The target is a head decoration protein from Pseudomonadota, a kind of protein that sits on the outside of a phage capsid. The site for the binder is made mostly of strands and loops, with nonpolar side chains, exposed backbone and a few charged groups.

Target sequence: MENIGPNPFAPGMTSSMFIPDQLIAGQLQLVTDSVTMAQFGLLKRGSVLGMNKSGEYVLSVKTATDGSEKPAAILVDAVDTTVSSQTAGVYLMGEFNAHRIIFDKSWTLAELKTALRPFSIFLKDSTPGF

Starting design, a 69-residue minibinder: SKEDYDRFYRDAARLYERNFNKMDRETAGVRSKREADRIIREIQQEFRREVLAFHRATRERFRRKAAAQ

The predicted pose of the binder on its target:
Amino acid sequence: MENIGPNPFAPGMTSSMFIPDQLIAGQLQLVTDSVTMAQFGLLKRGSVLGMNKSGEYVLSVKTATDGSEKPAAILVDAVDTTVSSQTAGVYLMGEFNAHRIIFDKSWTLAELKTALRPFSIFLKDSTPGF
Amino acid sequence: SKEDYDRFYRDAARLYERNFNKMDRETAGVRSKREADRIIREIQQEFRREVLAFHRATRERFRRKAAAQ
Repeated sequence: MENIGPNPFAPGMTSSMFIPDQLIAGQLQLVTDSVTMAQFGLLKRGSVLGMNKSGEYVLSVKTATDGSEKPAAILVDAVDTTVSSQTAGVYLMGEFNAHRIIFDKSWTLAELKTALRPFSIFLKDSTPGF
Repeated sequence: SKEDYDRFYRDAARLYERNFNKMDRETAGVRSKREADRIIREIQQEFRREVLAFHRATRERFRRKAAAQ
């Protein structure tokens, strides 16, 4: 896997990162880590995650009470946590295409843009012209 | 607890803001793009380590509290 765009002062003028699913939408340096995904369900790349009170990640649900109502990460690759917890990669910082993230219906995109800003996770609208 | 999550969000915001302020300060008055880019790369490399350490320490703190219950 190749690191893309470590220069935060470069505008997105050359393009977002050249990946097939267009999830990554800018050149802000990505920060990734490997975390424990708690048992929850089948999750797709780009899912908005929150950390529960045990320090494990699940889909962020705005109406939850286990801490996951506070989004803090984006899922790197699909993972099936239906029957057990799993180790998975997450993005902890970066610029992402707002139209490619996957989130629980309890959220609006506007709410997630605000809730994720403290982590420098920026959800950008389409930027094909620039 | 709510206090633990408020701390998590607040400390994250401070960490990222300090990094952006540092980039602004250390490139102020720098006239060479090459030199500015070099300075930014060094700051970004350290920042990446700080972000990872921050999240890992936070996860460990939450895990210990859960285990102590």

Nothing here is measured in a laboratory: every structure is predicted, and each mutation's effect is judged by how a model rates the interface.

The binder meets the site with two helices. Helix 1 lies along target loops, around Lys70 and from Pro118 to Ser120. Helix 2 runs over the strand that carries the target's Val31, Asp33 and Val35, and also reaches its Leu92 and Met93. Each design makes one mutation in the incumbent, the best design so far, and is compared with it.

## Design 1: Y9D

Y9D, on helix 1, leaves predicted binding essentially unchanged. The binder's Tyr9 hydrogen-bonds to the target backbone at Lys70 and Pro71 and lies against Lys70, Pro118 and Phe119. Aspartate trades all this for a salt bridge with Lys70, which may compensate for the missing ring. The starting design remains the incumbent.

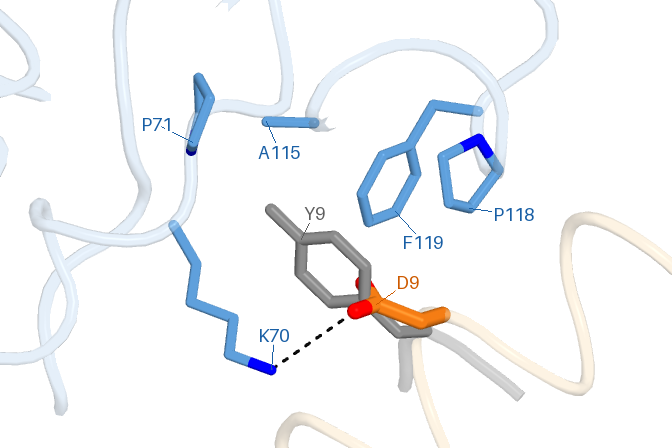
Y9D, with the old side chain in gray, the new one in orange, and target residues including Lys70, Pro71, Pro118 and Phe119 in blue. Dashes in these pictures mark polar contacts in a single prediction; the text counts only contacts that most of the models share.

## Design 2: R59N

With R59N, on helix 2, predicted binding is greatly reduced. The binder's Arg59 forms a salt bridge with the target's Asp33 and rests against Val35 and Tyr57. Asparagine only grazes the target's Ser34, and the binder's Tyr5 also changes its backbone hydrogen-bond partners. A short, neutral side chain probably supplies neither the reach nor the charge needed here, and Arg59 stays.

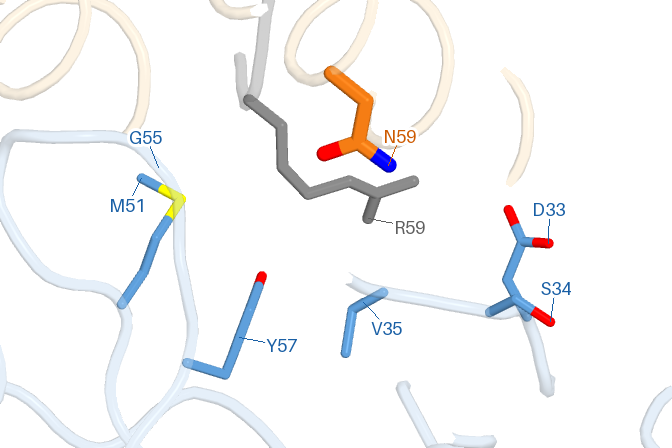
R59N among the target's Asp33, Ser34, Val35 and Tyr57.

## Design 3: R59H

R59H makes the design far less likely to bind, by the model. The prediction gives no reliable placement, so the new contacts cannot be described. Histidine is shorter than arginine and mostly uncharged at neutral pH, which would plausibly make it a poor partner for the target's Asp33. The mutation is dropped.

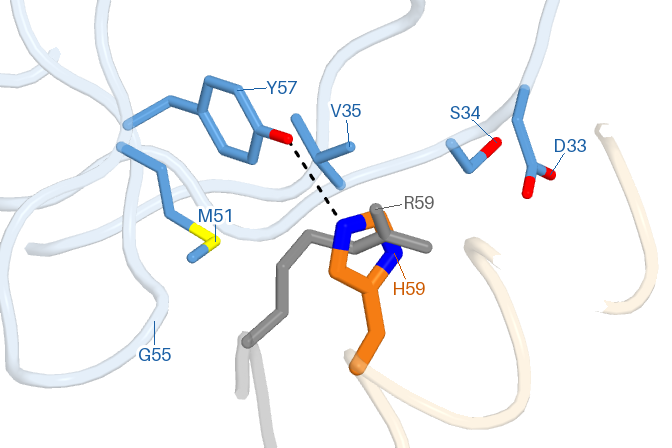
R59H with the target's Asp33, Val35 and Tyr57.

## Design 4: R48M

Predicted binding holds steady with R48M, on helix 2. Methionine lies against the target's Gln29 and Val31 just as the binder's Arg48 does. Both side chains are long and flexible, so the result suggests that the positive charge contributes little. The incumbent stands.

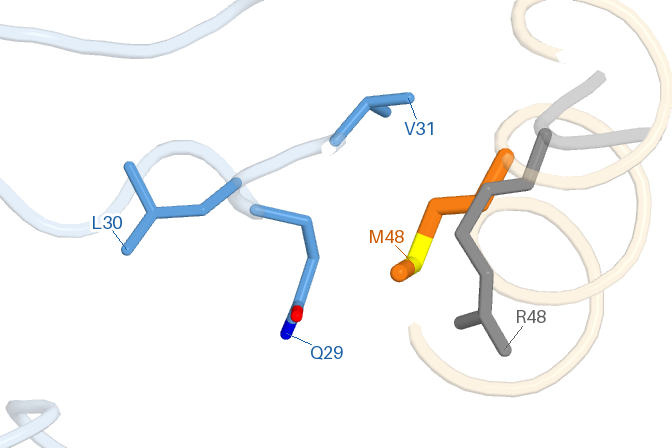
R48M beside the target's Gln29, Leu30 and Val31.

## Design 5: R63T

R63T, near the end of helix 2, has no clear effect on predicted binding. The binder's Arg63 only brushes the target's loop residue Ser54, whereas threonine hydrogen-bonds to its backbone. At the rim of an interface, such a bond may do little more than replace one to water. Arg63 is kept.

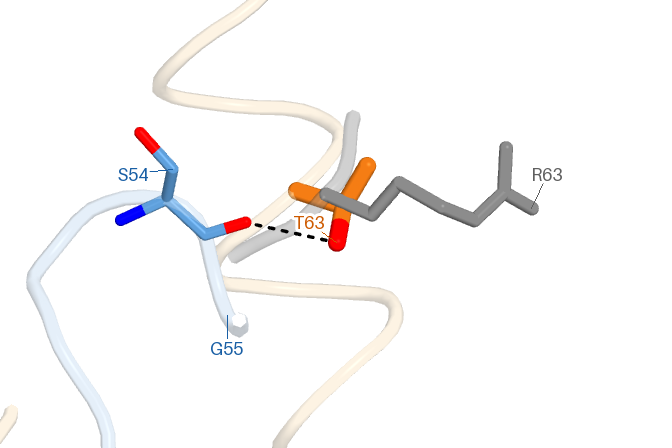
R63T near the target's Ser54 and Gly55.

## Design 6: F47E

By the model, the F47E design is about as likely to bind as the incumbent. The binder's Phe47, on helix 2, leans on the target's Met93. Glutamate keeps that contact and hydrogen-bonds to the target's Gln29, as the backbone of the binder's Gln44 now does too. The polar gains may offset the loss of hydrophobic surface. The mutation is not carried forward.

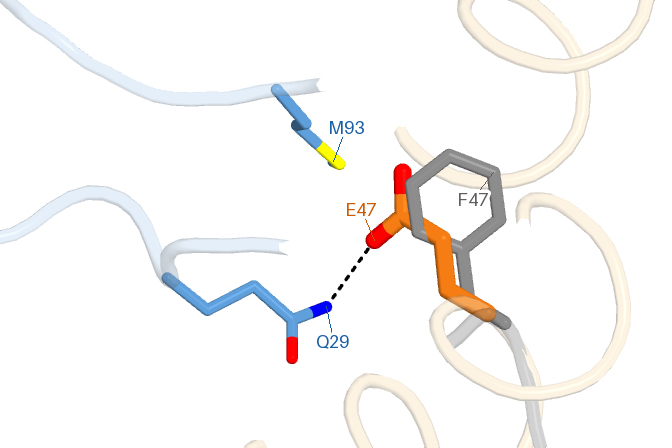
F47E with the target's Gln29 and Met93.

## Design 7: R48A

R48A improves predicted binding. The binder's Arg48 touches both Gln29 and Val31 of the target, while alanine touches only Gln29, so added contacts cannot explain the gain. Since methionine also removes the charge but brings no benefit, the likelier causes are alanine's small size and its strong preference for helices. This design becomes the incumbent.

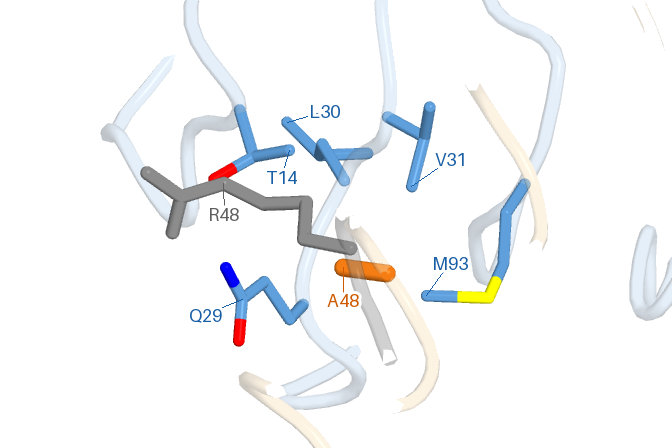
R48A with the target's Gln29, Val31 and Met93.

## Design 8: Y16T

Y16T, on helix 1, gives a design that the model finds more likely to bind. In the incumbent, Tyr16 rests on the target's Phe122. Threonine instead sits against the target's Ser120, hydrogen-bonding to its side chain and to the backbone of Pro118 and Ser120. A hydroxyl held close to the helix seems to suit this loop.

Losing the bulky ring may also let the surfaces settle together. The binder's Ala13 and Phe20 gain contacts with the target's Pro118 and Phe122 respectively, and its Gln44 bonds to the target backbone at Gln29. Y16T joins R48A in the incumbent.

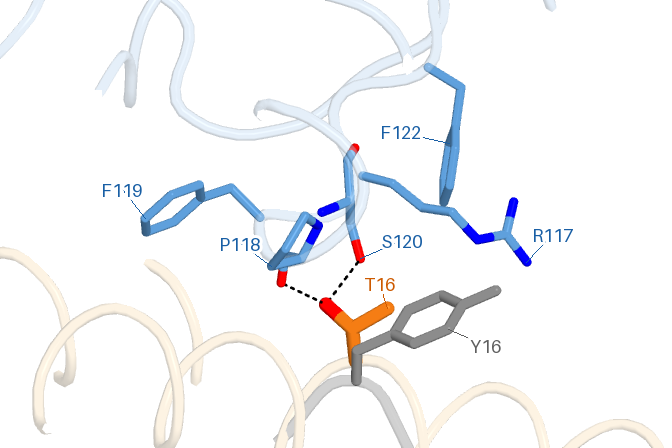
Y16T beside the target's Pro118, Ser120 and Phe122.

## Design 9: A12V

With A12V, on helix 1, predicted binding is reduced. Valine touches the target's Pro118 and Phe119 as the binder's Ala12 does, but Thr16, a turn along the helix, loses its hydrogen bond to the target backbone at Ser120. The larger, branched side chain may prop the helix away from the loop. Ala12 stays.

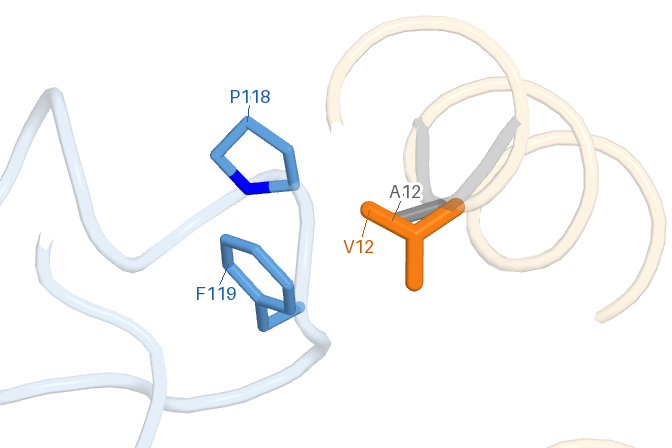
A12V with the target's Pro118 and Phe119.

## Design 10: R59F

R59F sharply reduces predicted binding. The incumbent's Arg59 pairs with the target's Asp33, lies against Val35, Met51 and Tyr57, and hydrogen-bonds to Tyr57. Phenylalanine contacts only the target's Gly55, and the binder's Arg56 loses its close packing against Asp33. Read alongside asparagine and histidine, this suggests that bulk cannot substitute for a positive charge on a long, flexible arm. Arg59 is retained.

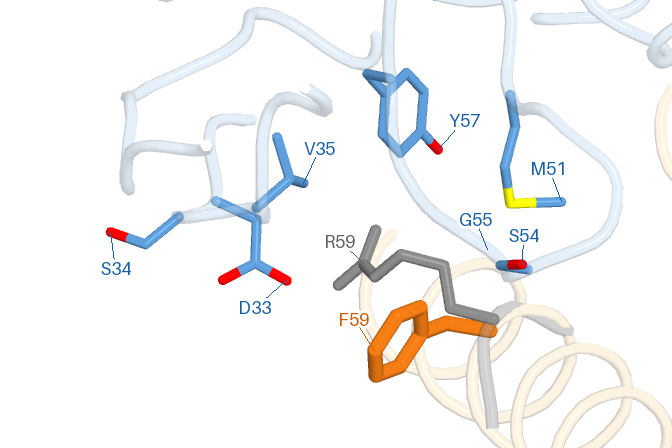
R59F among the target's Asp33, Val35, Met51, Gly55 and Tyr57.

## Design 11: Q44E

Q44E, on helix 2, makes little difference to predicted binding. The binder's Gln44 hydrogen-bonds to the target backbone at Gln29. Glutamate, whose charged side chain cannot donate a hydrogen bond, lies against the target's Leu28 instead. The two arrangements appear to be of similar value, and the incumbent keeps Gln44.

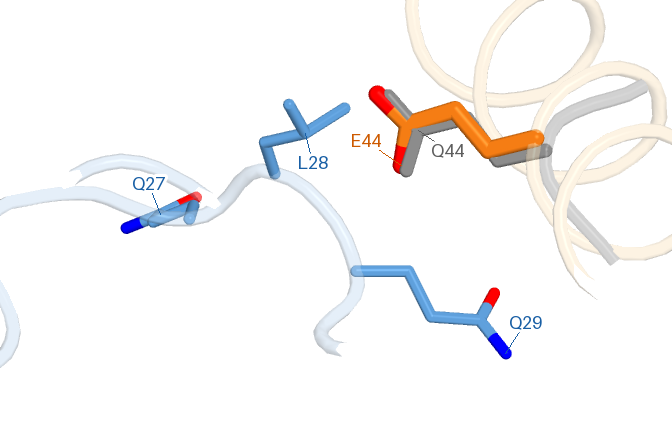
Q44E near the target's Gln27, Leu28 and Gln29.

## Design 12: F47M

Predicted binding with F47M is improved. The incumbent's Phe47 touches the target's Met93 and Ser120, and methionine keeps only Met93. However, the binder's Phe20 now reaches the target's Leu28, and its Gln44 settles against Gln29. Methionine is more pliable than phenylalanine and, unlike glutamate, nonpolar, so it may cover Met93 while letting neighbouring residues fit more closely. F47M is carried forward with R48A and Y16T.

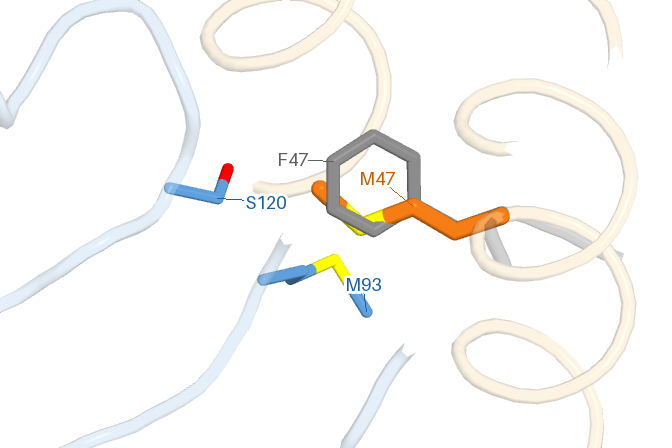
F47M with the target's Met93 and Ser120.

## Design 13: Y9F

Y9F leaves predicted binding about where it is. Without the hydroxyl, the binder's ring still lies on the target's Lys70 and Phe119 but loses the backbone hydrogen bond to Pro71 and the contact with Pro118. The binder's Ala12 and Arg59 also lose touch with the target's Pro118 and Met51 respectively. As with aspartate, the bond to Pro71 appears dispensable. Tyr9 stays.

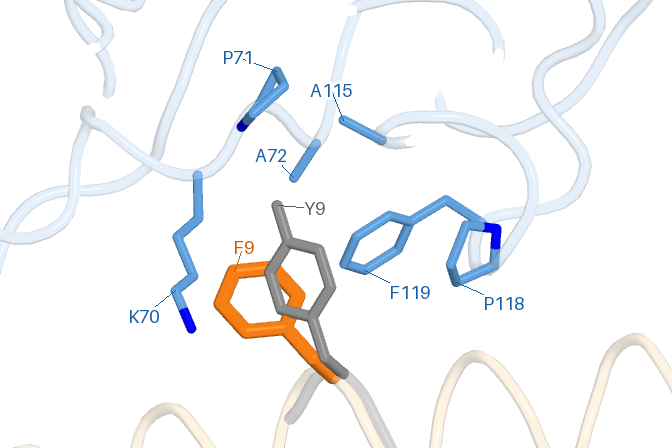
Y9F among the target's Lys70, Pro71, Pro118 and Phe119.

## Design 14: R56K

After R56K, on helix 2, predicted binding is effectively unchanged. The binder's Arg56 both presses against the target's Asp33 and forms a salt bridge with it. Lysine keeps just the salt bridge, which suggests that either positive side chain can serve. The incumbent holds.

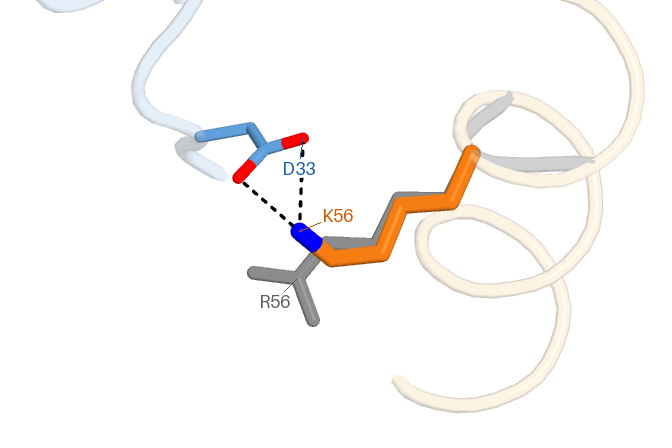
R56K beside the target's Asp33.

## Design 15: A13E

The model rates A13E, on helix 1, about as likely to bind as the incumbent. Glutamate keeps Ala13's contact with the target's Pro118 but not their backbone-to-backbone hydrogen bond, and the binder's Ala12 also comes off that proline. The contacts do not explain why these losses cost so little. Ala13 is kept.

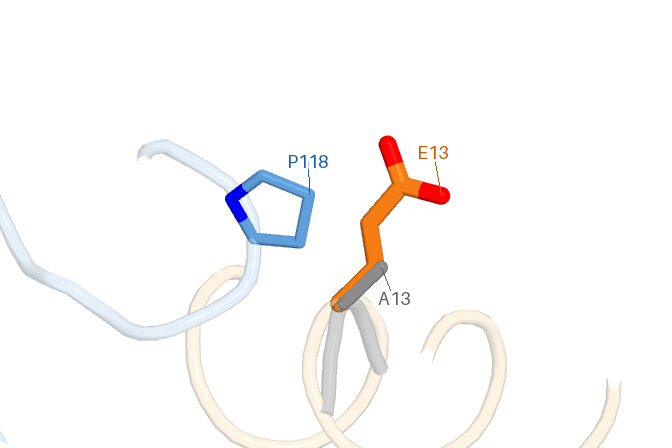
A13E next to the target's Pro118.

## Design 16: L52R

L52R, on helix 2, is neutral for predicted binding. The incumbent's Leu52 touches the target's Asp33, and arginine adds a contact with Val31 and a hydrogen bond to the backbone of Thr32. Meanwhile the binder's Ala48 loses the target's Gln29, and Arg59 loses its Met51 contact and Tyr57 hydrogen bond. Gains and losses plausibly cancel, and Leu52 remains.

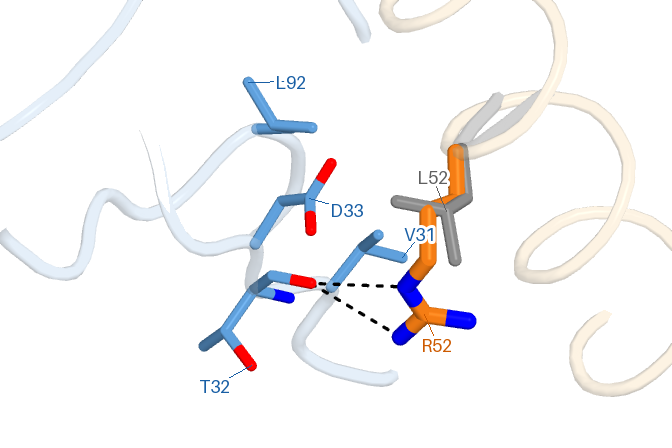
L52R with the target's Val31, Thr32 and Asp33.

## Design 17: R63H

With R63H, predicted binding is much the same. Histidine, like the binder's Arg63, makes only glancing contact with the target's Ser54. Together with the threonine result, this points to a peripheral, tolerant position. The mutation is not adopted.

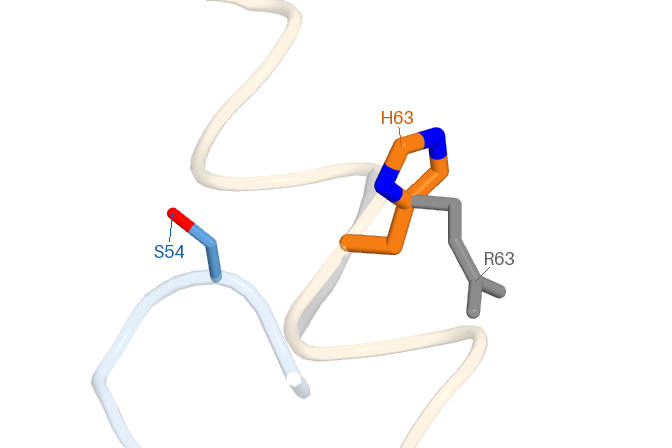
R63H near the target's Ser54.

## What the target wants

The best design carries R48A, Y16T and F47M. By the model, it is far more likely to bind than the starting design, and its interface is predicted with confidence.

Its sequence: SKEDYDRFYRDAARLTERNFNKMDRETAGVRSKREADRIIREIQQEMAREVLAFHRATRERFRRKAAAQ

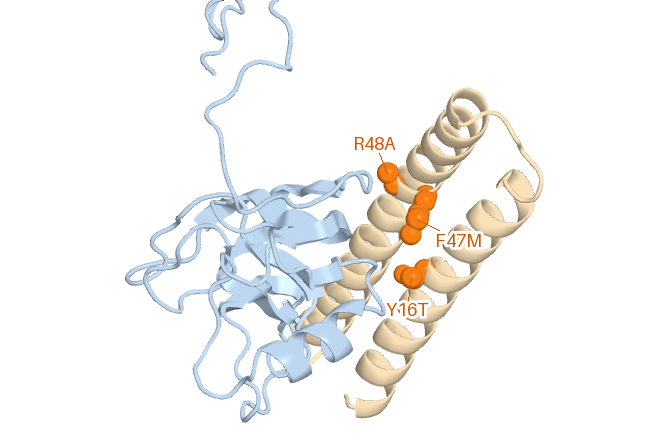
The whole final complex, with the target in pale blue, the binder in pale orange, and the side chains changed by Y16T, F47M and R48A as orange spheres.

Above all, the predictions favor arginine at binder position 59, pairing with the target's Asp33 and lying across Val35, Met51 and Tyr57. Elsewhere on helix 2 they favor a flexible, nonpolar methionine at 47, against the target's Met93, and a small alanine at 48, beside Gln29. On helix 1 they favor compact residues facing the target's Pro118 to Ser120 loop: alanine at 12 and a hydrogen-bonding threonine at 16.

The binder's Tyr5, Phe8, Phe20, Val51, His55 and Phe62 supply much of the remaining modelled packing, although no mutation tests them. Binder positions 9, 13, 44, 52, 56 and 63 tolerate the replacements tried, with only a positive one tried at 56. The changes to avoid, by these predictions, are the bulkier valine at 12 and, most strongly, asparagine, histidine or phenylalanine in place of Arg59.